The target is a tail terminator protein from Nocardiopsaceae. Its binding site is made of loops and neighbouring strands and helices, with hydrophobic side chains set among charged ones.

Target sequence: MASVSAVRQVLAARLETIQGLRVREHVSGEISPPAAAILPGIGTETSTGRPAIEYDKSFGRTAHKFNFLIKVAVSTSHNEAGQAALDSYLASEGENSIKESIERRMDALELDGDHIADYALVPGVVHYGLIQWGGVDYLGADVHVEVQAR

Starting 93-residue minibinder: QKNIKFSFPVTAGDNLINFEGEIFGGGRYELKGKYLLRDKKDAKKLKKKLKKDLKEFKKEIKEAPKEYRKTFKKIRKKIKKLALKQIKKLEKQ

The two are predicted to dock like this:
Amino acid sequence: MASVSAVRQVLAARLETIQGLRVREHVSGEISPPAAAILPGIGTETSTGRPAIEYDKSFGRTAHKFNFLIKVAVSTSHNEAGQAALDSYLASEGENSIKESIERRMDALELDGDHIADYALVPGVVHYGLIQWGGVDYLGADVHVEVQAR
Amino acid sequence: QKNIKFSFPVTAGDNLINFEGEIFGGGRYELKGKYLLRDKKDAKKLKKKLKKDLKEFKKEIKEAPKEYRKTFKKIRKKIKKLALKQIKKLEKQ
Repeated sequence: MASVSAVRQVLAARLETIQGLRVREHVSGEISPPAAAILPGIGTETSTGRPAIEYDKSFGRTAHKFNFLIKVAVSTSHNEAGQAALDSYLASEGENSIKESIERRMDALELDGDHIADYALVPGVVHYGLIQWGGVDYLGADVHVEVQAR
Repeated sequence: QKNIKFSFPVTAGDNLINFEGEIFGGGRYELKGKYLLRDKKDAKKLKKKLKKDLKEFKKEIKEAPKEYRKTFKKIRKKIKKLALKQIKKLEKQ
């Protein structure tokens, strides 16, 4: 059975393919935008109405469902450049697309050759515009990720 | 009495065919399919993966509680039919 940590690491590896996006372990402290962090269940329960981890395991290939938020911060200013940057991260496809980076090569959600997740999907954006990172306001978003892993 | 919940995900490249099901007892079940069919270049790979995973599922059914094996066999047949239909659609895109 995959650990929460292993699932987070697979997602982080996917985000790290996006040029210039700094992937952080925690939302504390100062950052140099653009930056993203994977929140293990915090916030997803309130925003999506689903628990952070759904224990569905009963038979065979049945697996847990994980609901993460990717918090992404792109700038401290609300201007055309910052908005365009955020829009590129939230696009359904493209070199900066968080959704595409997560959903691409669904058959290869692996760490060191070990298959970690059955699939990962980005169903939507939970918060859009103003987000907080370490108590500081940024232009950004919270992106919902659903992962099924055994 | 506890219902049996399961999933049957099949992926190849950017494509996903996933089934989620629940067996209620007495031969009753529900099965829902989710299909994300994005790239026909991997349709043959998806079909091959499906066949492999159905073979594995057949083995897993043998280890299921005896009272649910008939129902699981019906579900496996249904999954095969529905998934092959979706792969055929992908091949024609």

All structures and effects on binding are computed rather than measured. Each round mutates the working design, the best binder so far, and is judged against it.

Round 1 changes proline 9 to glutamine and leucine 36 to methionine. The variant's predicted affinity sinks below that of the working design. Gln9 still lies against target Asp118 and adds hydrogen bonds to it and target Gln148, while Met36 keeps leucine's contact with target Leu121. These contacts do not explain the decline, and both mutations are dropped.

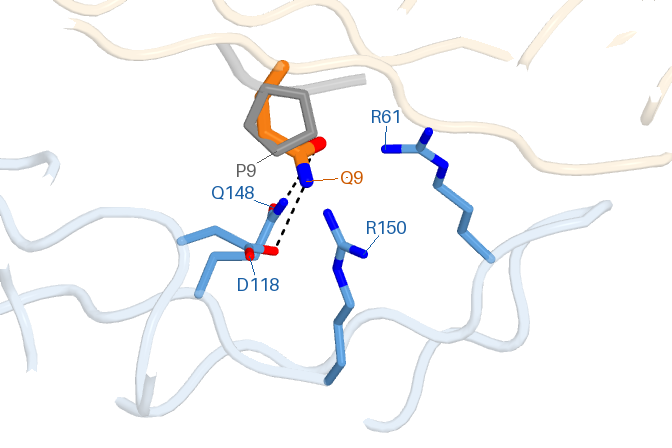
Proline 9 to glutamine, old side chain gray and new orange, with target Arg61, Asp118, Gln148 and Arg150 in blue. Each close-up shows one of several predicted models, with close polar atoms joined by dashes; the discussion ignores those that don't recur across predictions.

In round 2, lysine 5 to proline and lysine 45 to leucine are expected to raise affinity. Lys5 only grazes the target, whereas Pro5 rests on target Lys57 and bonds backbone to backbone with target Phe59, perhaps because its ring restrains the first strand. Leu45 gives up a salt bridge to target Asp107 but removes a positive charge near target Arg105. Binder Lys49 takes over the bridge, and binder Gly13 gains a hydrogen bond to that aspartate's backbone. Both mutations are kept.

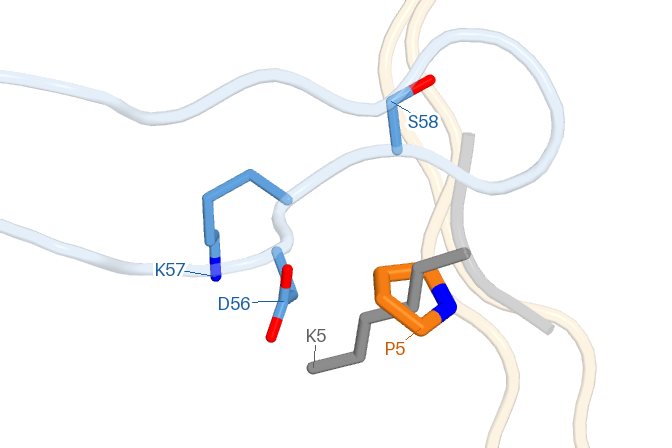
Lysine 5 to proline, with target Asp56, Lys57 and Ser58.

Round 3 changes phenylalanine 6 to serine, serine 7 to tryptophan and arginine 38 to tyrosine. By the model's reckoning, this is a far weaker binder, and it is discarded. It cannot be placed reliably on the target. Losing Ser7's hydrogen bonds to target Ser58 and Gln148, or Arg38's salt bridge to target Glu103, may contribute.

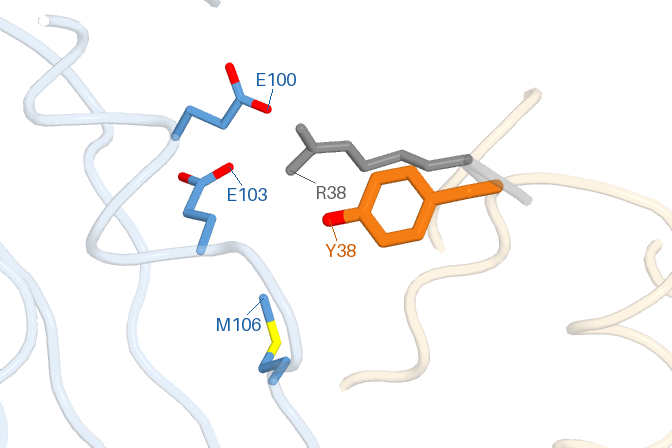
Arginine 38 to tyrosine, overlaid on the earlier pose, with target Glu100, Glu103 and Met106.

Round 4 combines phenylalanine 8 to tyrosine, leucine 16 to alanine, lysine 49 to arginine and phenylalanine 72 to leucine; modelled binding deteriorates sharply. On the second strand, Leu16 spans target Met106, Tyr119 and Leu121, but Ala16 reaches only the methionine. The other mutated positions keep their partners, so lost hydrophobic packing is a plausible cause, although backbone bonds from binder Pro5 and Gly13 also disappear. Nothing is retained.

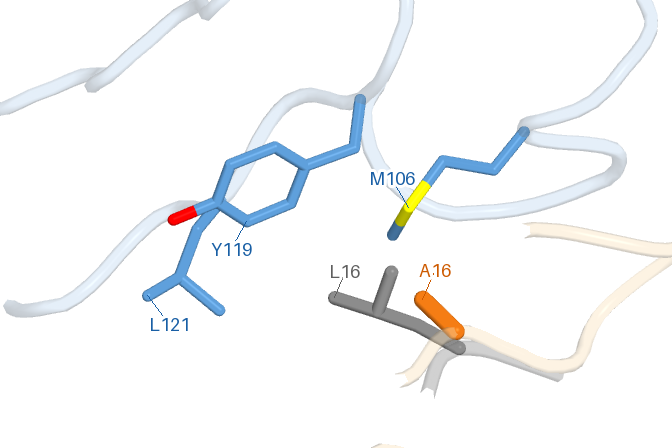
Leucine 16 to alanine, with target Met106, Tyr119 and Leu121.

When round 5 changes phenylalanine 6 to histidine, asparagine 18 to leucine and lysine 34 to arginine, predicted binding goes up. Leu18 lays a nonpolar side chain on target Tyr119, which asparagine scarcely reaches. Arg34 trades lysine's contact with target Leu121 for a salt bridge to target Glu146, despite the nearby positive target Lys65. His6 stays peripheral, suggesting that the other two matter more. All three are carried forward.

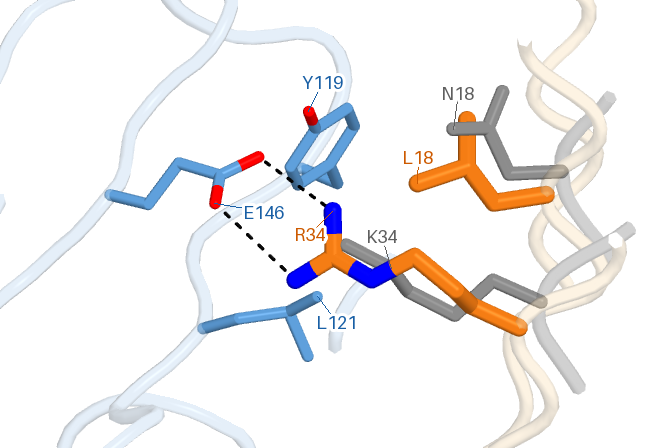
Lysine 34 to arginine and asparagine 18 to leucine, with target Tyr119, Leu121 and Glu146.

Round 6 changes proline 9 to lysine, threonine 11 to serine, alanine 12 to arginine and arginine 34 to tyrosine. Computed affinity falls far below that of the working design, which stands. No dependable pose emerges, but the mutations remove Arg34's salt bridge and may disturb the packing of Pro9 on target Asp118 and Tyr119 and of Thr11 on target Met106 and Asp107.

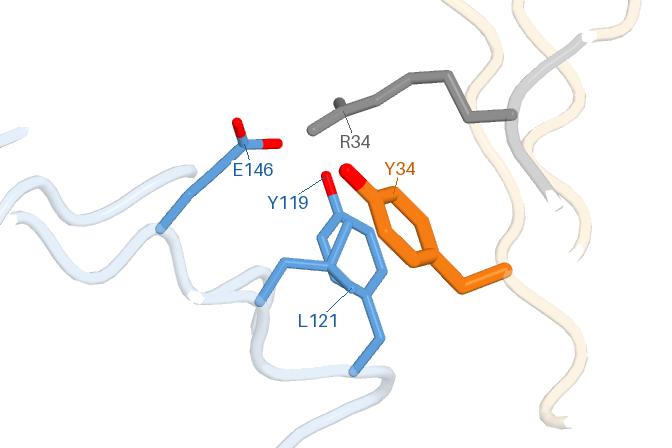
Arginine 34 to tyrosine, overlaid on the earlier pose, with target Tyr119, Leu121 and Glu146.

In round 7, isoleucine 4 to leucine, phenylalanine 24 to leucine and leucine 45 to lysine are expected to lower affinity greatly. Lys45 regains its bridge to target Asp107, and position 24 stays off the interface. However, binder residues 4 and 5 lose their hold on target Phe59, which meets binder Ser7 and Phe8 instead, suggesting that the first strand slips. The variant is set aside.

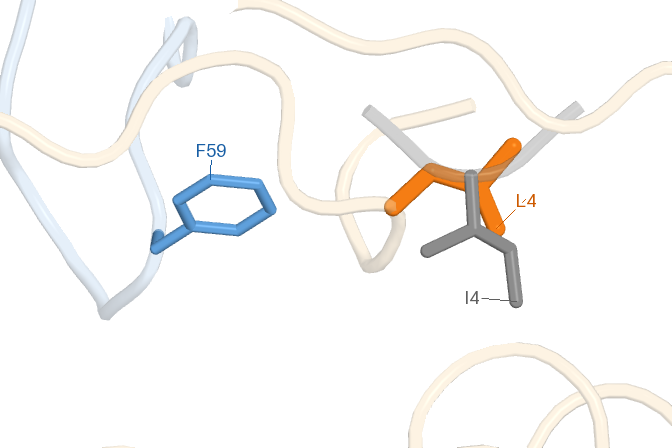
Isoleucine 4 to leucine, with target Phe59.

Round 8 changes serine 7, aspartate 14 and glutamate 56 each to tyrosine. The model rates this a much weaker binder, and it is rejected. Its placement is uncertain. Bulky rings may fit poorly where Ser7 hydrogen-bonds to target Ser58 and Gln148, and Asp14 to the backbone of target Arg105.

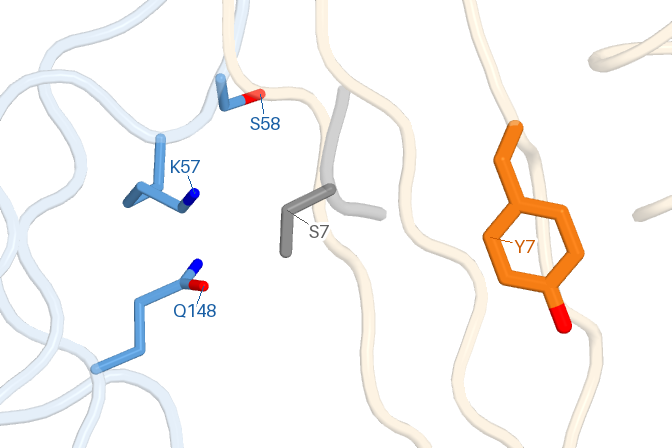
Serine 7 to tyrosine, overlaid on the earlier pose, with target Lys57, Ser58 and Gln148.

Round 9 pairs isoleucine 4 to leucine with phenylalanine 72 to leucine; predicted binding worsens markedly. Both original side chains press on target Phe59, and neither leucine does. Binder Pro5 and Ala64 also lose that residue as it again moves to binder Ser7 and Phe8, so its hydrophobic pocket appears to come apart. The working design is unchanged.

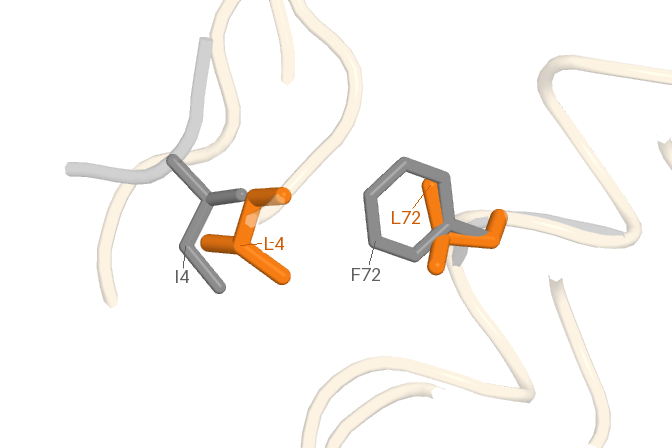
Isoleucine 4 to leucine and phenylalanine 72 to leucine, with the old binder overlaid on the new pose.

When round 10 combines isoleucine 4 to leucine, histidine 6 to phenylalanine, glutamate 60 to tyrosine and phenylalanine 72 to leucine, computed binding goes up. Tyr60 exchanges a salt bridge with target Arg61 for packing along target Phe59, Gly60 and Arg61. Both leucines now touch target Phe59, as do binder Phe6 and Phe57. Since the leucines alone fare badly in round 9, one or both new aromatic rings probably complete the pocket. All four mutations are adopted.

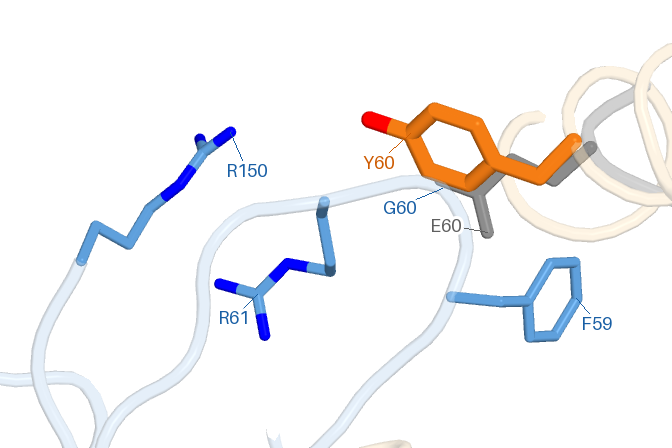
Glutamate 60 to tyrosine, with target Phe59, Gly60, Arg61 and Arg150.

Round 11 changes proline 9 to alanine, glutamate 20 to aspartate and leucine 36 to lysine. Predicted affinity drops far below that of the working design. Ala9 contacts target Tyr119 instead of Asp118, and the shorter Asp20 keeps the bridge to target Lys65 but loses the hydrogen bond to target Tyr119. Lys36 pairs with target Glu103, a gain possibly offset by repulsion from target Lys99. None is kept.

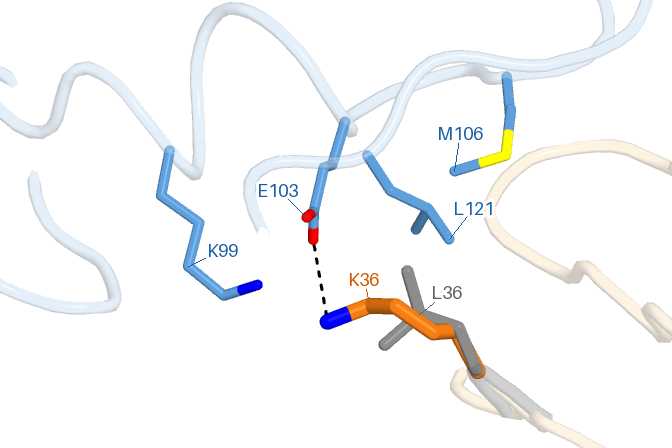
Leucine 36 to lysine, with target Lys99, Glu103, Met106 and Leu121.

In round 12, serine 7 to glycine, alanine 12 to glycine, arginine 38 to tryptophan and lysine 49 to tyrosine are expected to reduce affinity steeply, and are dropped. The pose is unresolved, but neutral aromatics cannot replace the salt bridges to target Glu103 and Asp107, and the glycines may loosen the first strand.

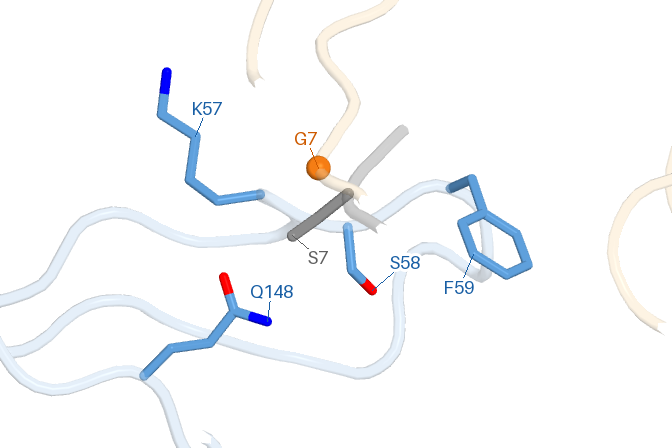
Serine 7 to glycine, with target Lys57, Ser58, Phe59 and Gln148.

Round 13 changes leucine 4 to tyrosine, glutamate 20 to alanine and lysine 49 to arginine. As modelled, the variant binds far more weakly and is discarded. Tyr4 and Arg49 preserve contact with target Phe59 and Asp107, respectively, whereas Ala20 forfeits the polar links to target Lys65 and Tyr119. That loss may contribute, along with the loss of binder Pro5's backbone bond.

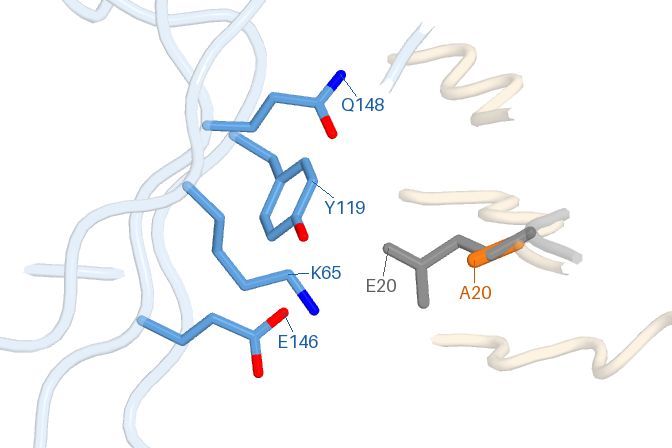
Glutamate 20 to alanine, with target Lys65, Tyr119, Glu146 and Gln148.

Round 14 pairs leucine 16 to tyrosine with tyrosine 60 to phenylalanine; computed binding deteriorates greatly. Phe60 keeps the same partners, but Tyr16 loses target Tyr119, and binder Gly13 no longer bonds to the backbone of target Asp107. The larger ring may fit this patch poorly, though the hydroxyl removed at position 60 could also matter. Neither mutation is retained.

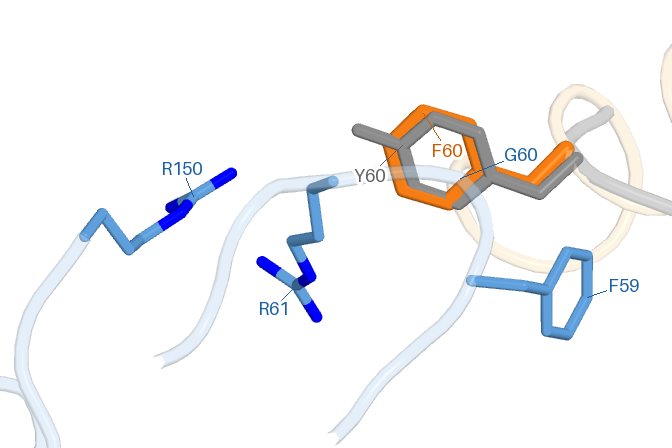
Tyrosine 60 to phenylalanine, with target Phe59, Gly60, Arg61 and Arg150.

When round 15 changes phenylalanine 6 to methionine, alanine 12 to serine, glycine 13 to alanine and leucine 16 to isoleucine, predicted binding goes down sharply. Met6 still meets target Phe59, but the pose shifts. The backbone of Ala13 pairs with target Arg105 and Met106 rather than Met106 and Asp107, and Ile16 loses the methionine. The binder's loop may need glycine's flexibility. The working design stands.

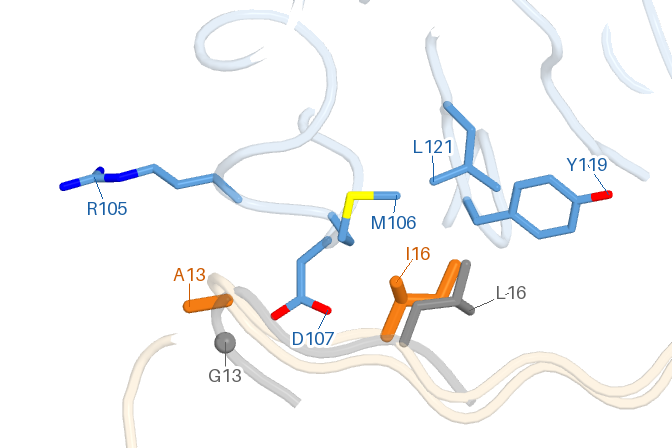
Glycine 13 to alanine and leucine 16 to isoleucine, with target Arg105, Met106, Asp107, Tyr119 and Leu121.

Round 16 changes serine 7 to leucine, leucine 18 to aspartate, glutamate 20 to alanine and arginine 34 to histidine. Expected affinity sinks far below that of the working design, and the variant is rejected. No trustworthy pose is found. Plausible causes include placing a charge where Leu18 covers target Tyr119 and removing polar links to target Lys65, Glu146 and Gln148.

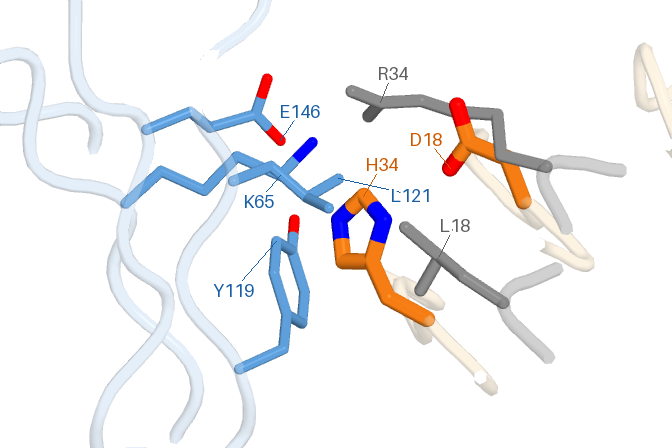
Arginine 34 to histidine and leucine 18 to aspartate, overlaid on the earlier pose, with target Lys65, Tyr119, Leu121 and Glu146.

The best design is that of round 10, predicted to bind far better than the start, with a confidently modelled interface. It differs from the start by Leu4, Pro5, Leu18, Arg34, Leu45, Tyr60 and Leu72.

Final sequence: QKNLPFSFPVTAGDNLILFEGEIFGGGRYELKGRYLLRDKKDAKLLKKKLKKDLKEFKKYIKEAPKEYRKTLKKIRKKIKKLALKQIKKLEKQ

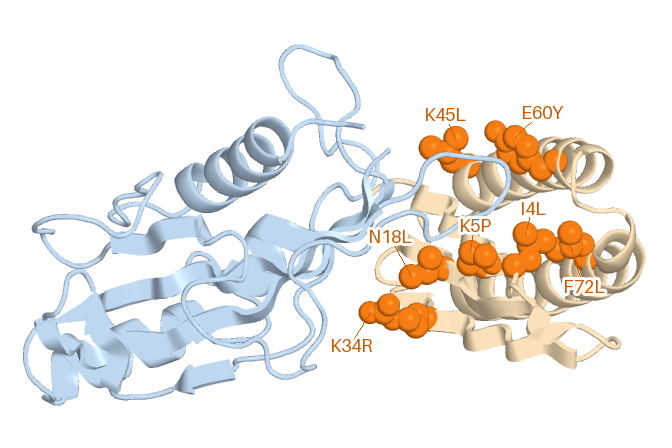
The final complex, target pale blue and binder pale orange, with side chains that differ from the start as orange spheres.

Because mutations come in groups, preferences at single positions are inferences. The predictions favor enclosing target Phe59 with aromatic and aliphatic side chains, here binder Leu4, Phe6, Phe57, Tyr60, Ala64 and Leu72. They favor binder Pro5, a small polar Ser7 and a flexible Gly13 for hydrogen bonding to the target's loops, and leucines at binder positions 16 and 18 over the patch formed by target Met106, Tyr119 and Leu121. Around these, binder Glu20, Arg34, Arg38 and Lys49 complement target Lys65, Glu146, Glu103 and Asp107, respectively. The predictions disfavor variants that replace Ser7, Pro9 or Gly13, reshape Leu16, shorten Glu20, strip the salt bridges, or trim the pocket around target Phe59 without adding packing in return.